# An antibody Fv against the porcine circovirus 1 Rep endonuclease domain

A tryptophan on a helix was the landmark of this site on the endonuclease domain of the porcine circovirus 1 replication-associated protein, with several lysines and a proline-bearing loop nearby.

Target: PQPHKRWVFTLNNPSEEEKNKIRELPISLFDYFVCGEEGLEEGRTPHLQGFANFAKKQTFNKVKWYFGARCHIEKAKGTDQQNKEYCSKEGHILIECGAP

Starting Fv: VH: EVQLVQSGAEVKKPGSSVKVSCKASGYTSDDATYSWVRQAPGQGLEWMGEIDVVDGETYYAQKFQGRVTITADESTSTAYMELSSLRSEDTAVYYCARQDYGEDPGIYWGQGTLVTVSS VL: NFMLTQPHSVSESPGKTVTISCTRSSGSIRDSFIQWYQQRPGSAPTTVIYRTSDRQSGVPDRFSGSIDSSSNSASLTISGLKTEDEADYYCQSFDFSLDSSVFGGGTKLTVL

Modelled complex:
């Protein structure tokens, strides 16, 4: 597995436990981390939309281990700022740490 | 299921070195961290260091810096810990532990290797 | 760098609940994950909790891990205590400033 520094993730229909585990991730793991809640309006699927610039490169397996087995993850595209704007676009921030 | 089997007990003289092996099986991902932890008679657990097998990066406790070398051989699924300049206070059971990131994640422990340092 | 402080021993009767604490001396308990290991007499350690609150496969759900930021501590809680739970318990965390793991001193749990 080839490690990569910057990742995005989504998690559909997150439980309160799953959200709490995201909130409680050690901040020392990240240079920048943001996770927003989206789809909260009636008729939409609630989901988490997150972006991580890890302090050290991480493999796919480690990223999935950090964020949870149910998460969909991909290598990030765009800048940290672009991903911050994307993950915070609906205005409900679950957690944000570090600087883009 | 992940299993770790360590090499057998050793009796060593002061000033010599020991190299302990830790062979892993039953894992579904090659992505892992191996840690080495020792326990002197009647004492608690003491971390010595670790290696990330993907990039070969090692971390060592300050106490052992310069005396410990941790390596891994992915072709044989085996981690090694070598401790040099042995003294009597190095008498302990040496454990390996493997952080698994695969389908059965967690931390799995070897059975321990007794190293006795005596003249 | 920091230390993790555990009580030297705790005891409780079968069927009851016990909590073993692990207090971090400096910096925040939230700076890194907390692991909990069980070691029965004469045996190698086994993992009970990793990532602060996740149970290792095969560990009964009566074992749980948590943290409390106000006391800067982690806790291992064992409900429905059984005599087989009698063991030494160690907490462990990682010090990112030293790139080193830190173990607590261990807690001997006696089930009477």
């Amino acid at each position: 597995p080839q490690p990569h520094k910057r990742w995005v993730f989504t998690l559909n229909n997150p439980s309160e436990e799953e959200k709490n585990k995201i909130r409680e991730l050690p901040i020392s793991l990240f240079d920048y981390f943001v996770c927003g809640e989206e789809g909260l309006e009636e008729g939409r699927t609630p989901h988490l939309q997150g972006f991580a610039n890890f302090a050290k490169k991480q493999t796919f397996n480690k990223v999935k281990w950090y964020f949870g087995a149910r998460c969909h993850i991909e290598k990030a595209k765009g800048t940290d700022q672009q991903n911050k704007e994307y993950c915070s676009k609906e205005g409900h921030i679950l957690i944000e740490c570090g600087a883009p | 299921e992940v299993q770790l089997v360590q090499s057998g007990a050793e009796v060593k003289k002061p000033g010599s070195s020991v190299k302990v092996s830790c062979k892993a099986s039953g894992y579904t991902s090659d992505d892992a961290t191996y840690s080495w932890v020792r326990q002197a008679p009647g004492q608690g657990l003491e971390w010595m260091g670790e290696i990330d097998v993907v990039d070969g990066e090692t971390y060592y406790a300050q106490k052992f810096q310069g005396r410990v070398t941790i390596t891994a051989d992915e072709s044989t699924s085996t981690a090694y810990m070598e401790l040099s300049s042995l003294r009597s206070e190095d008498t302990a059971v040496y454990y390996c532990a493997r952080q698994d990131y695969g389908e059965d994640p967690g931390i799995y422990w070897g059975q321990g290797t007794l190293v006795t340092v005596s003249s | 760098n920091f230390m993790l402080t555990q009580p030297h021993s705790v005891s409780e009767s079968p069927g009851k609940t016990v909590t073993i604490s692990c207090t971090r001396s400096s910096g925040s308990i939230r700076d890194s994950f907390i692991q909990w290991y069980q070691q029965r007499p004469g045996s190698a350690p086994t993992t009970v909790i990793y990532r602060t609150s996740d149970r290792q496969s095969g560990v009964p759900d009566r074992f749980s891990g948590s943290i409390d930021s106000s006391s800067n501590s982690a806790s291992l809680t064992i409900s429905g205590l059984k005599t087989e739970d009698e063991a030494d318990y160690y907490c462990q965390s990682f010090d990112f400033s030293l790139d080193s793991s830190v173990f607590g001193g261990g807690t001997k749990l006696t089930v009477l």

Every structure here was predicted, and every verdict on binding came from scoring those modelled interfaces, with nothing measured. Antibody residues carry HC or LC for heavy or light chain, and unprefixed residues are the target's. Numbering is sequential along each chain.

In the starting model, the third HC loop and the first two LC loops surrounded Trp65, while HC Asp52 and LC Asp54 formed salt bridges with Lys62 and Lys21, respectively. Each variant was compared with its parent sequence, the best design up to that point.

## 1. HC Asp52→Tyr + LC Asp31→Leu + LC Ser32→His

HC Asp52 had paired with Lys62, while both LC residues only grazed the loop around Pro26. The variant was predicted to bind more weakly and was dropped. HC Tyr52 lay against Lys62 and hydrogen-bonded to Thr59, and both new LC residues bonded to Ser28. These neutral contacts probably could not repay the lost salt bridge.

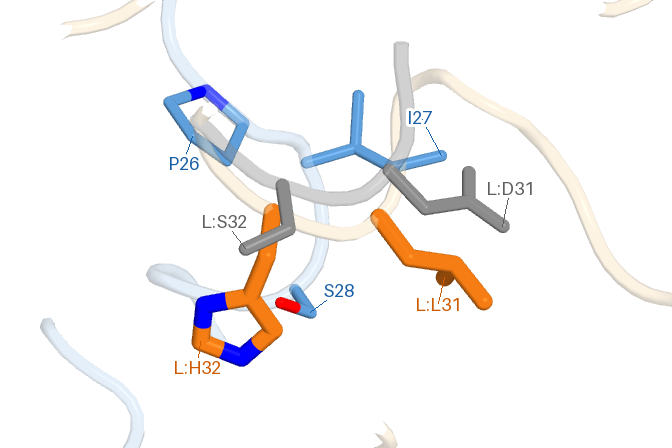
LC Asp31→Leu + LC Ser32→His beside Pro26, Ile27 and Ser28, with old side chains gray, new ones orange and target residues blue. Here and below, any dashes link polar atoms that lie close in one sampled model; only those that persist from model to model count as bonds in the text.

## 2. HC Gln99→Val + HC Tyr101→Phe + LC Asp31→Asn

HC Gln99 had rested on Trp65, HC Tyr101 had spanned Asn61, Lys62 and Trp65, and LC Asp31 had skimmed the Pro26 loop. By the score this was slightly inferior, so the parent sequence stayed. HC Phe101 kept the ring's contacts and LC Asn31 reached Ile27 and Ser28, but HC Val99 hardly met Trp65. That gap, or a lost bond between HC Tyr59 and Lys56, may have accounted for the dip.

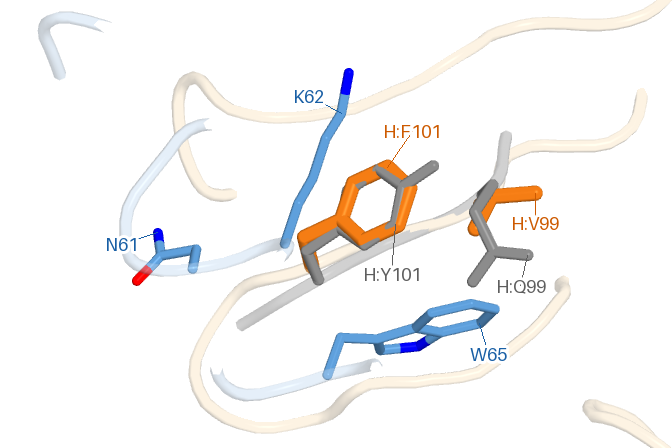
HC Tyr101→Phe + HC Gln99→Val near Asn61, Lys62 and Trp65.

## 3. HC Asp52→Tyr + HC Val54→Gly + HC Tyr101→Phe

These swaps replaced the charge partner of Lys62, a valine lying against Pro3 and Thr59, and the ring over Trp65. Predicted binding was weaker, and none was kept. HC Tyr52 again bonded to Thr59, HC Gly54 made no lasting contact, and HC Phe101 held Lys62 and Trp65. Losing both the salt bridge and the valine's packing was the likely cost.

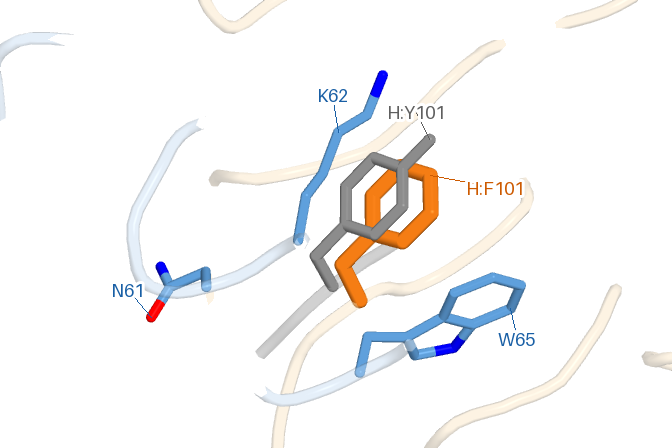
HC Tyr101→Phe with Asn61, Lys62 and Trp65.

## 4. HC Asp31→His + LC Asp31→Leu

HC Asp31 had hydrogen-bonded to Thr59 and touched Asn61, whereas LC Asp31 sat at the fringe. The pair proved inferior by the score and was set aside. HC His31 kept the Thr59 bond and met Lys62, and LC Leu31 engaged Ile27 and Ser28. The contacts offered no clear explanation, though removing two acids near a lysine-rich surface may have hurt.

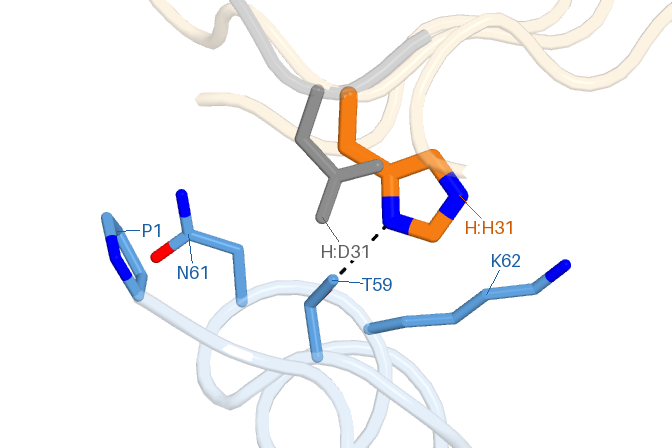
HC Asp31→His among Pro1, Thr59, Asn61 and Lys62.

## 5. HC Tyr101→Phe + LC Phe94→Tyr + LC Phe96→Tyr

HC Tyr101 had covered the Trp65 helix and LC Phe96 had leaned on Ser28, while LC Phe94 had no stable target contact. Predicted binding was essentially unchanged, leaving the parent sequence in place. HC Phe101 still met Lys62 and Trp65, LC Tyr96 still met Ser28, and LC Tyr94 remained uninvolved. With every ring preserved, the hydroxyl changes apparently had little net effect.

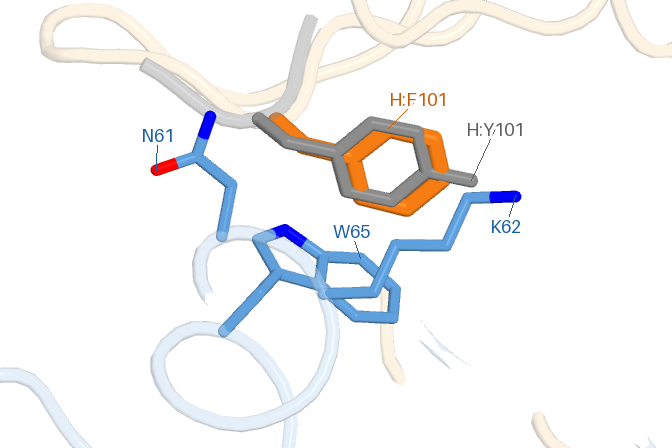
HC Tyr101→Phe beside Asn61, Lys62 and Trp65.

## 6. HC Tyr101→Gln + LC Asp31→Val + LC Arg51→Met

HC Tyr101 and LC Arg51 had both pressed on Trp65, the arginine also bonding to its backbone, and LC Asp31 had been peripheral. This variant was predicted to bind far more weakly and was discarded. HC Gln101 and LC Met51 still touched Trp65, and the LC Val31 backbone bonded to Ser28. But glutamine offers no aromatic face and methionine no side-chain hydrogen-bond donor, and LC Phe33 also slipped off Trp65. The grip on the tryptophan had probably loosened.

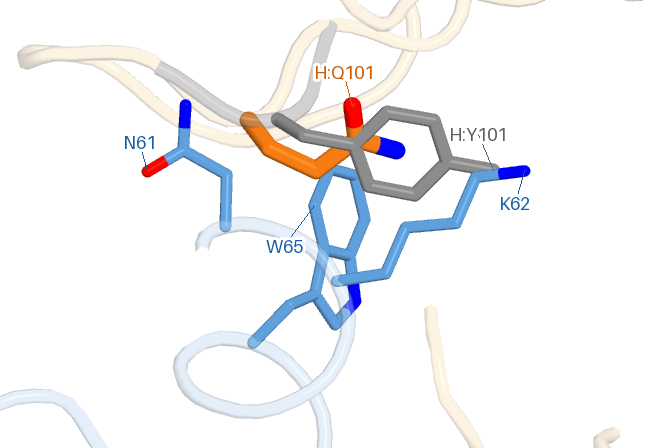
HC Tyr101→Gln against Asn61, Lys62 and Trp65.

## 7. HC Tyr101→Phe + LC Phe96→Tyr + LC Ser100→Val

The two rings had contacted the Trp65 helix and Ser28, respectively, and LC Ser100 had no settled target partner. Superior by the score, this variant became the parent sequence. HC Phe101 kept the helix contacts and LC Tyr96 added Leu29, while LC Arg30 and LC Asp31 gained bonds to the target backbone around Pro26. Since variant 5 shared both aromatic swaps, the difference lay in adding LC Val100 or retaining LC Phe94. The valine stayed off the target, so any benefit from it was presumably indirect.

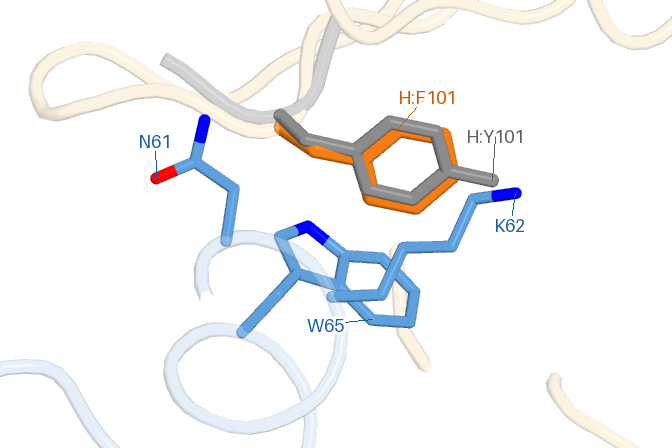
HC Tyr101→Phe alongside Asn61, Lys62 and Trp65.

## 8. HC Asp100→Arg + LC Asp31→Gln + LC Ser97→Asn

LC Asp31 now bonded to Ile27 and Ser28, while HC Asp100 brushed Trp65 and LC Ser97 brushed Ser28. The swaps weakened predicted binding and were not retained. LC Gln31 held Ser28 only through its own backbone, HC Arg100 remained marginal, and LC Asn97 lost touch. Bonds to Lys56 and Arg23 disappeared elsewhere. Added positive charge near the target's lysines may have contributed.

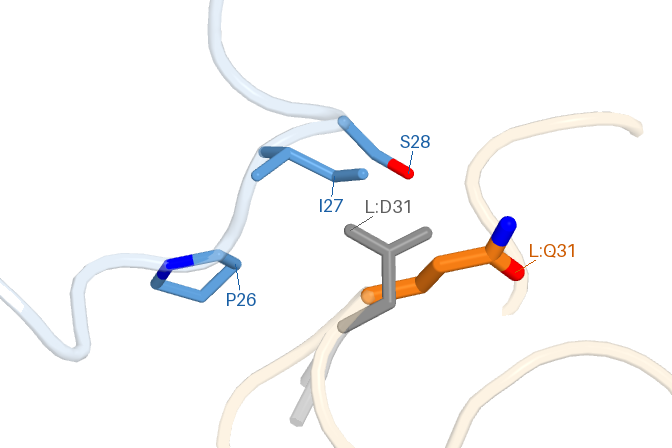
LC Asp31→Gln next to Pro26, Ile27 and Ser28.

## 9. HC Thr33→Ile + HC Glu57→Asp + LC Thr52→Arg

Neither threonine had engaged the target consistently, and HC Glu57 had only just reached Lys56. The variant was predicted to bind more tightly, and all three swaps were carried forward. LC Arg52 hydrogen-bonded to the Glu24 backbone, and neighbouring LC Arg51 added a bond to the Tyr66 backbone. HC Ile33 merely grazed Lys62, and HC Asp57 made no lasting contact. Arginine's long reach to a backbone carbonyl seemed the likeliest cause, although it was not tested alone.

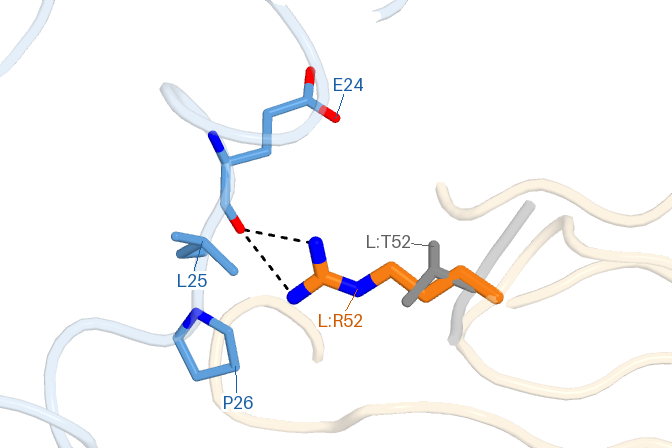
LC Thr52→Arg near Glu24, Leu25 and Pro26.

## 10. HC Phe101→Tyr + LC Asp99→His

HC Phe101 had lain across Asn61, Lys62 and Trp65, and LC Asp99 had formed a salt bridge with Lys56. The score was about level, so the parent sequence stood. HC Tyr101 kept Lys62 and Trp65, while LC His99 let go of the target. HC Asp52 and HC Asp55 picked up Lys56, which plausibly made up for the missing acid.

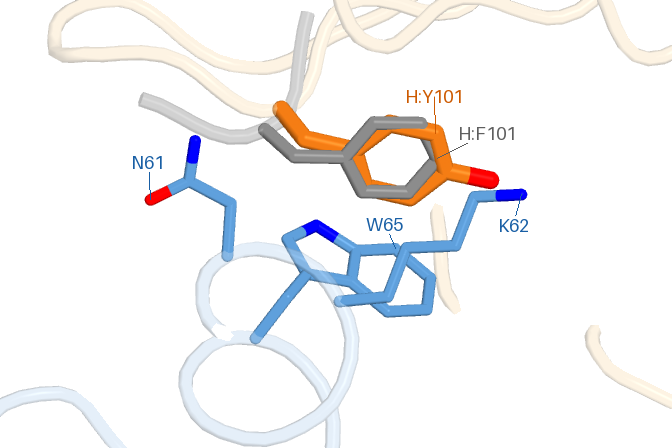
HC Phe101→Tyr with Asn61, Lys62 and Trp65.

## 11. HC Asp100→Tyr + HC Phe101→Ala + LC Phe33→Tyr

HC Phe101 had covered the helix, and LC Phe33 had nestled among Leu25, Pro26, Trp65 and Tyr66. HC Asp100 had no firm contact. The result was far inferior by the score and went no further. HC Ala101 no longer reached Lys62, LC Tyr33 gave up Leu25 and Trp65, and HC Tyr100 scarcely met the tryptophan. LC Arg30 also lost Arg23 and Glu24. Removing one ring while adding a hydroxyl in a hydrophobic patch probably spoiled the packing, though their shares could not be separated.

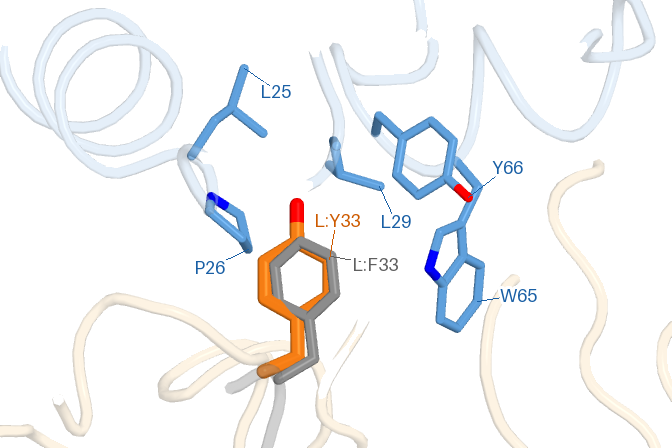
LC Phe33→Tyr among Leu25, Pro26, Leu29, Trp65 and Tyr66.

## 12. HC Phe101→Leu + LC Arg51→Met + LC Ser53→Tyr

HC Phe101 had rested on the helix, LC Arg51 had bonded to the backbone of Trp65 and Tyr66, and LC Ser53 had skimmed Lys21. Binding was predicted to be much weaker, and the parent sequence remained. HC Leu101 and LC Met51 still touched Trp65, and LC Tyr53 engaged Lys21 and Glu24, but the arginine's backbone bonds and the HC Asp52 salt bridge to Lys62 were gone. As in variant 6, simple contact apparently could not replace the ring and the arginine together, even with a positive charge removed from beside Lys21.

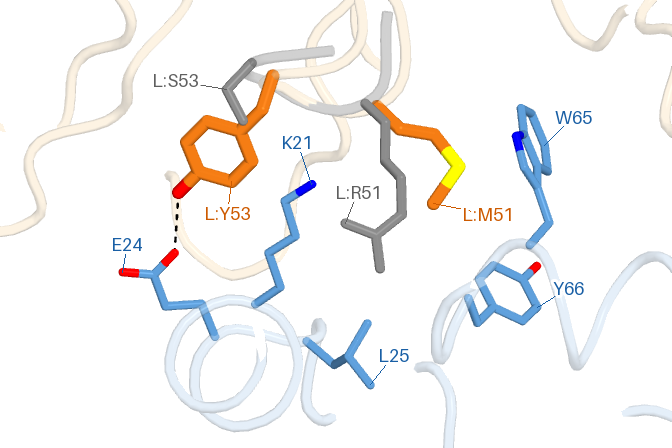
LC Arg51→Met + LC Ser53→Tyr near Lys21, Glu24, Trp65 and Tyr66.

## 13. LC Asp31→Asn + LC Ser32→Gly

LC Asp31 had hydrogen-bonded to Ile27 and Ser28, while LC Ser32 had no regular partner. This pair was slightly superior by the score and entered the parent sequence. Both new residues only grazed Pro26, and LC Arg30 lost its bond to the Glu24 backbone, so the contacts did not explain the gain. Glycine may have eased the antibody loop's conformation.

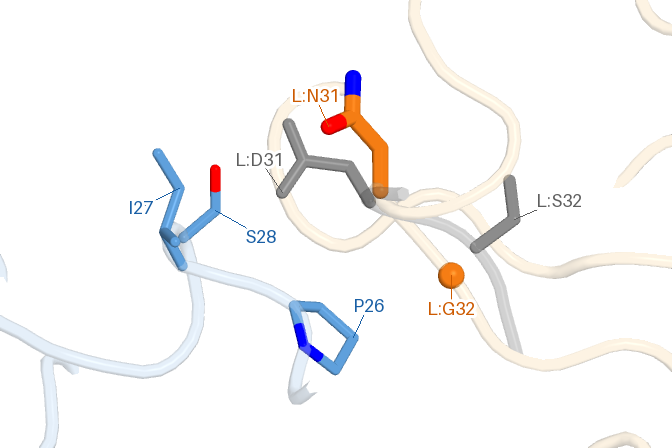
LC Asp31→Asn + LC Ser32→Gly beside Pro26, Ile27 and Ser28.

## 14. HC Val53→Thr + LC Arg52→Thr + LC Tyr96→Phe

LC Arg52 had bonded to the Glu24 backbone, LC Tyr96 had lain against Pro26 and Leu29, and HC Val53 had stayed off the target. The variant was predicted to bind more weakly and was not adopted. LC Phe96 preserved the packing and HC Thr53 remained uninvolved, but LC Thr52 hardly reached Glu24. That fitted the reading of variant 9, although HC Asp31 also lost a salt bridge to Lys62.

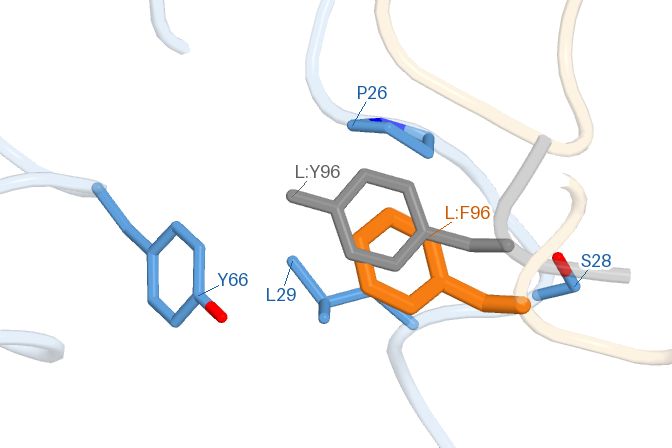
LC Tyr96→Phe with Pro26, Ser28, Leu29 and Tyr66.

## The final design and what the site favored

Variant 13 was the best overall and was predicted to bind far more tightly than the start, with a confidently modelled interface. It carried HC Thr33→Ile + HC Glu57→Asp + HC Tyr101→Phe + LC Asp31→Asn + LC Ser32→Gly + LC Thr52→Arg + LC Phe96→Tyr + LC Ser100→Val.

Final Fv: VH: EVQLVQSGAEVKKPGSSVKVSCKASGYTSDDAIYSWVRQAPGQGLEWMGEIDVVDGDTYYAQKFQGRVTITADESTSTAYMELSSLRSEDTAVYYCARQDFGEDPGIYWGQGTLVTVSS VL: NFMLTQPHSVSESPGKTVTISCTRSSGSIRNGFIQWYQQRPGSAPTTVIYRRSDRQSGVPDRFSGSIDSSSNSASLTISGLKTEDEADYYCQSFDYSLDVSVFGGGTKLTVL

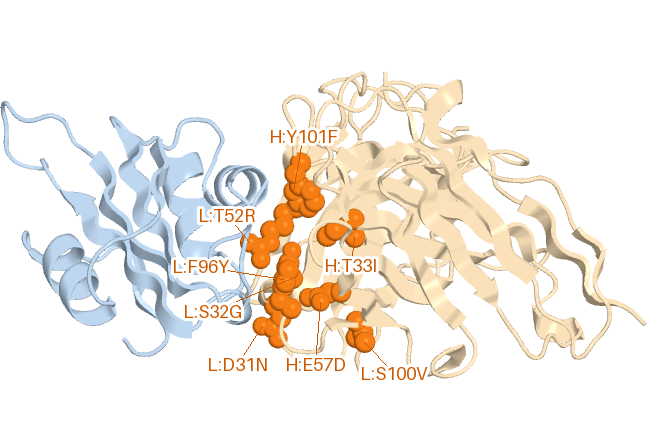
The whole final complex, with the target pale blue, the binder pale orange and side chains that differ from the start as orange spheres.

Because swaps always came in groups, preferences at single positions remained inferences. The predictions favored enclosing Trp65 with an aromatic ring, Phe or Tyr, at HC 101, a phenylalanine at LC 33, and an arginine at LC 51 bonding to the target backbone. Around that core they favored aspartates at HC 31 and HC 52 facing Thr59 and Lys62, an acid within reach of Lys56, an arginine at LC 52 for the Glu24 backbone, and a ring at LC 96 against Pro26 and Leu29.

They disfavored combinations that removed the acids near Lys62, and extra contacts with Ile27 and Ser28 brought no reliable reward. The clearest thing to avoid was giving up the HC 101 ring together with LC Arg51 or LC Phe33, a pattern shared by all the largest predicted losses.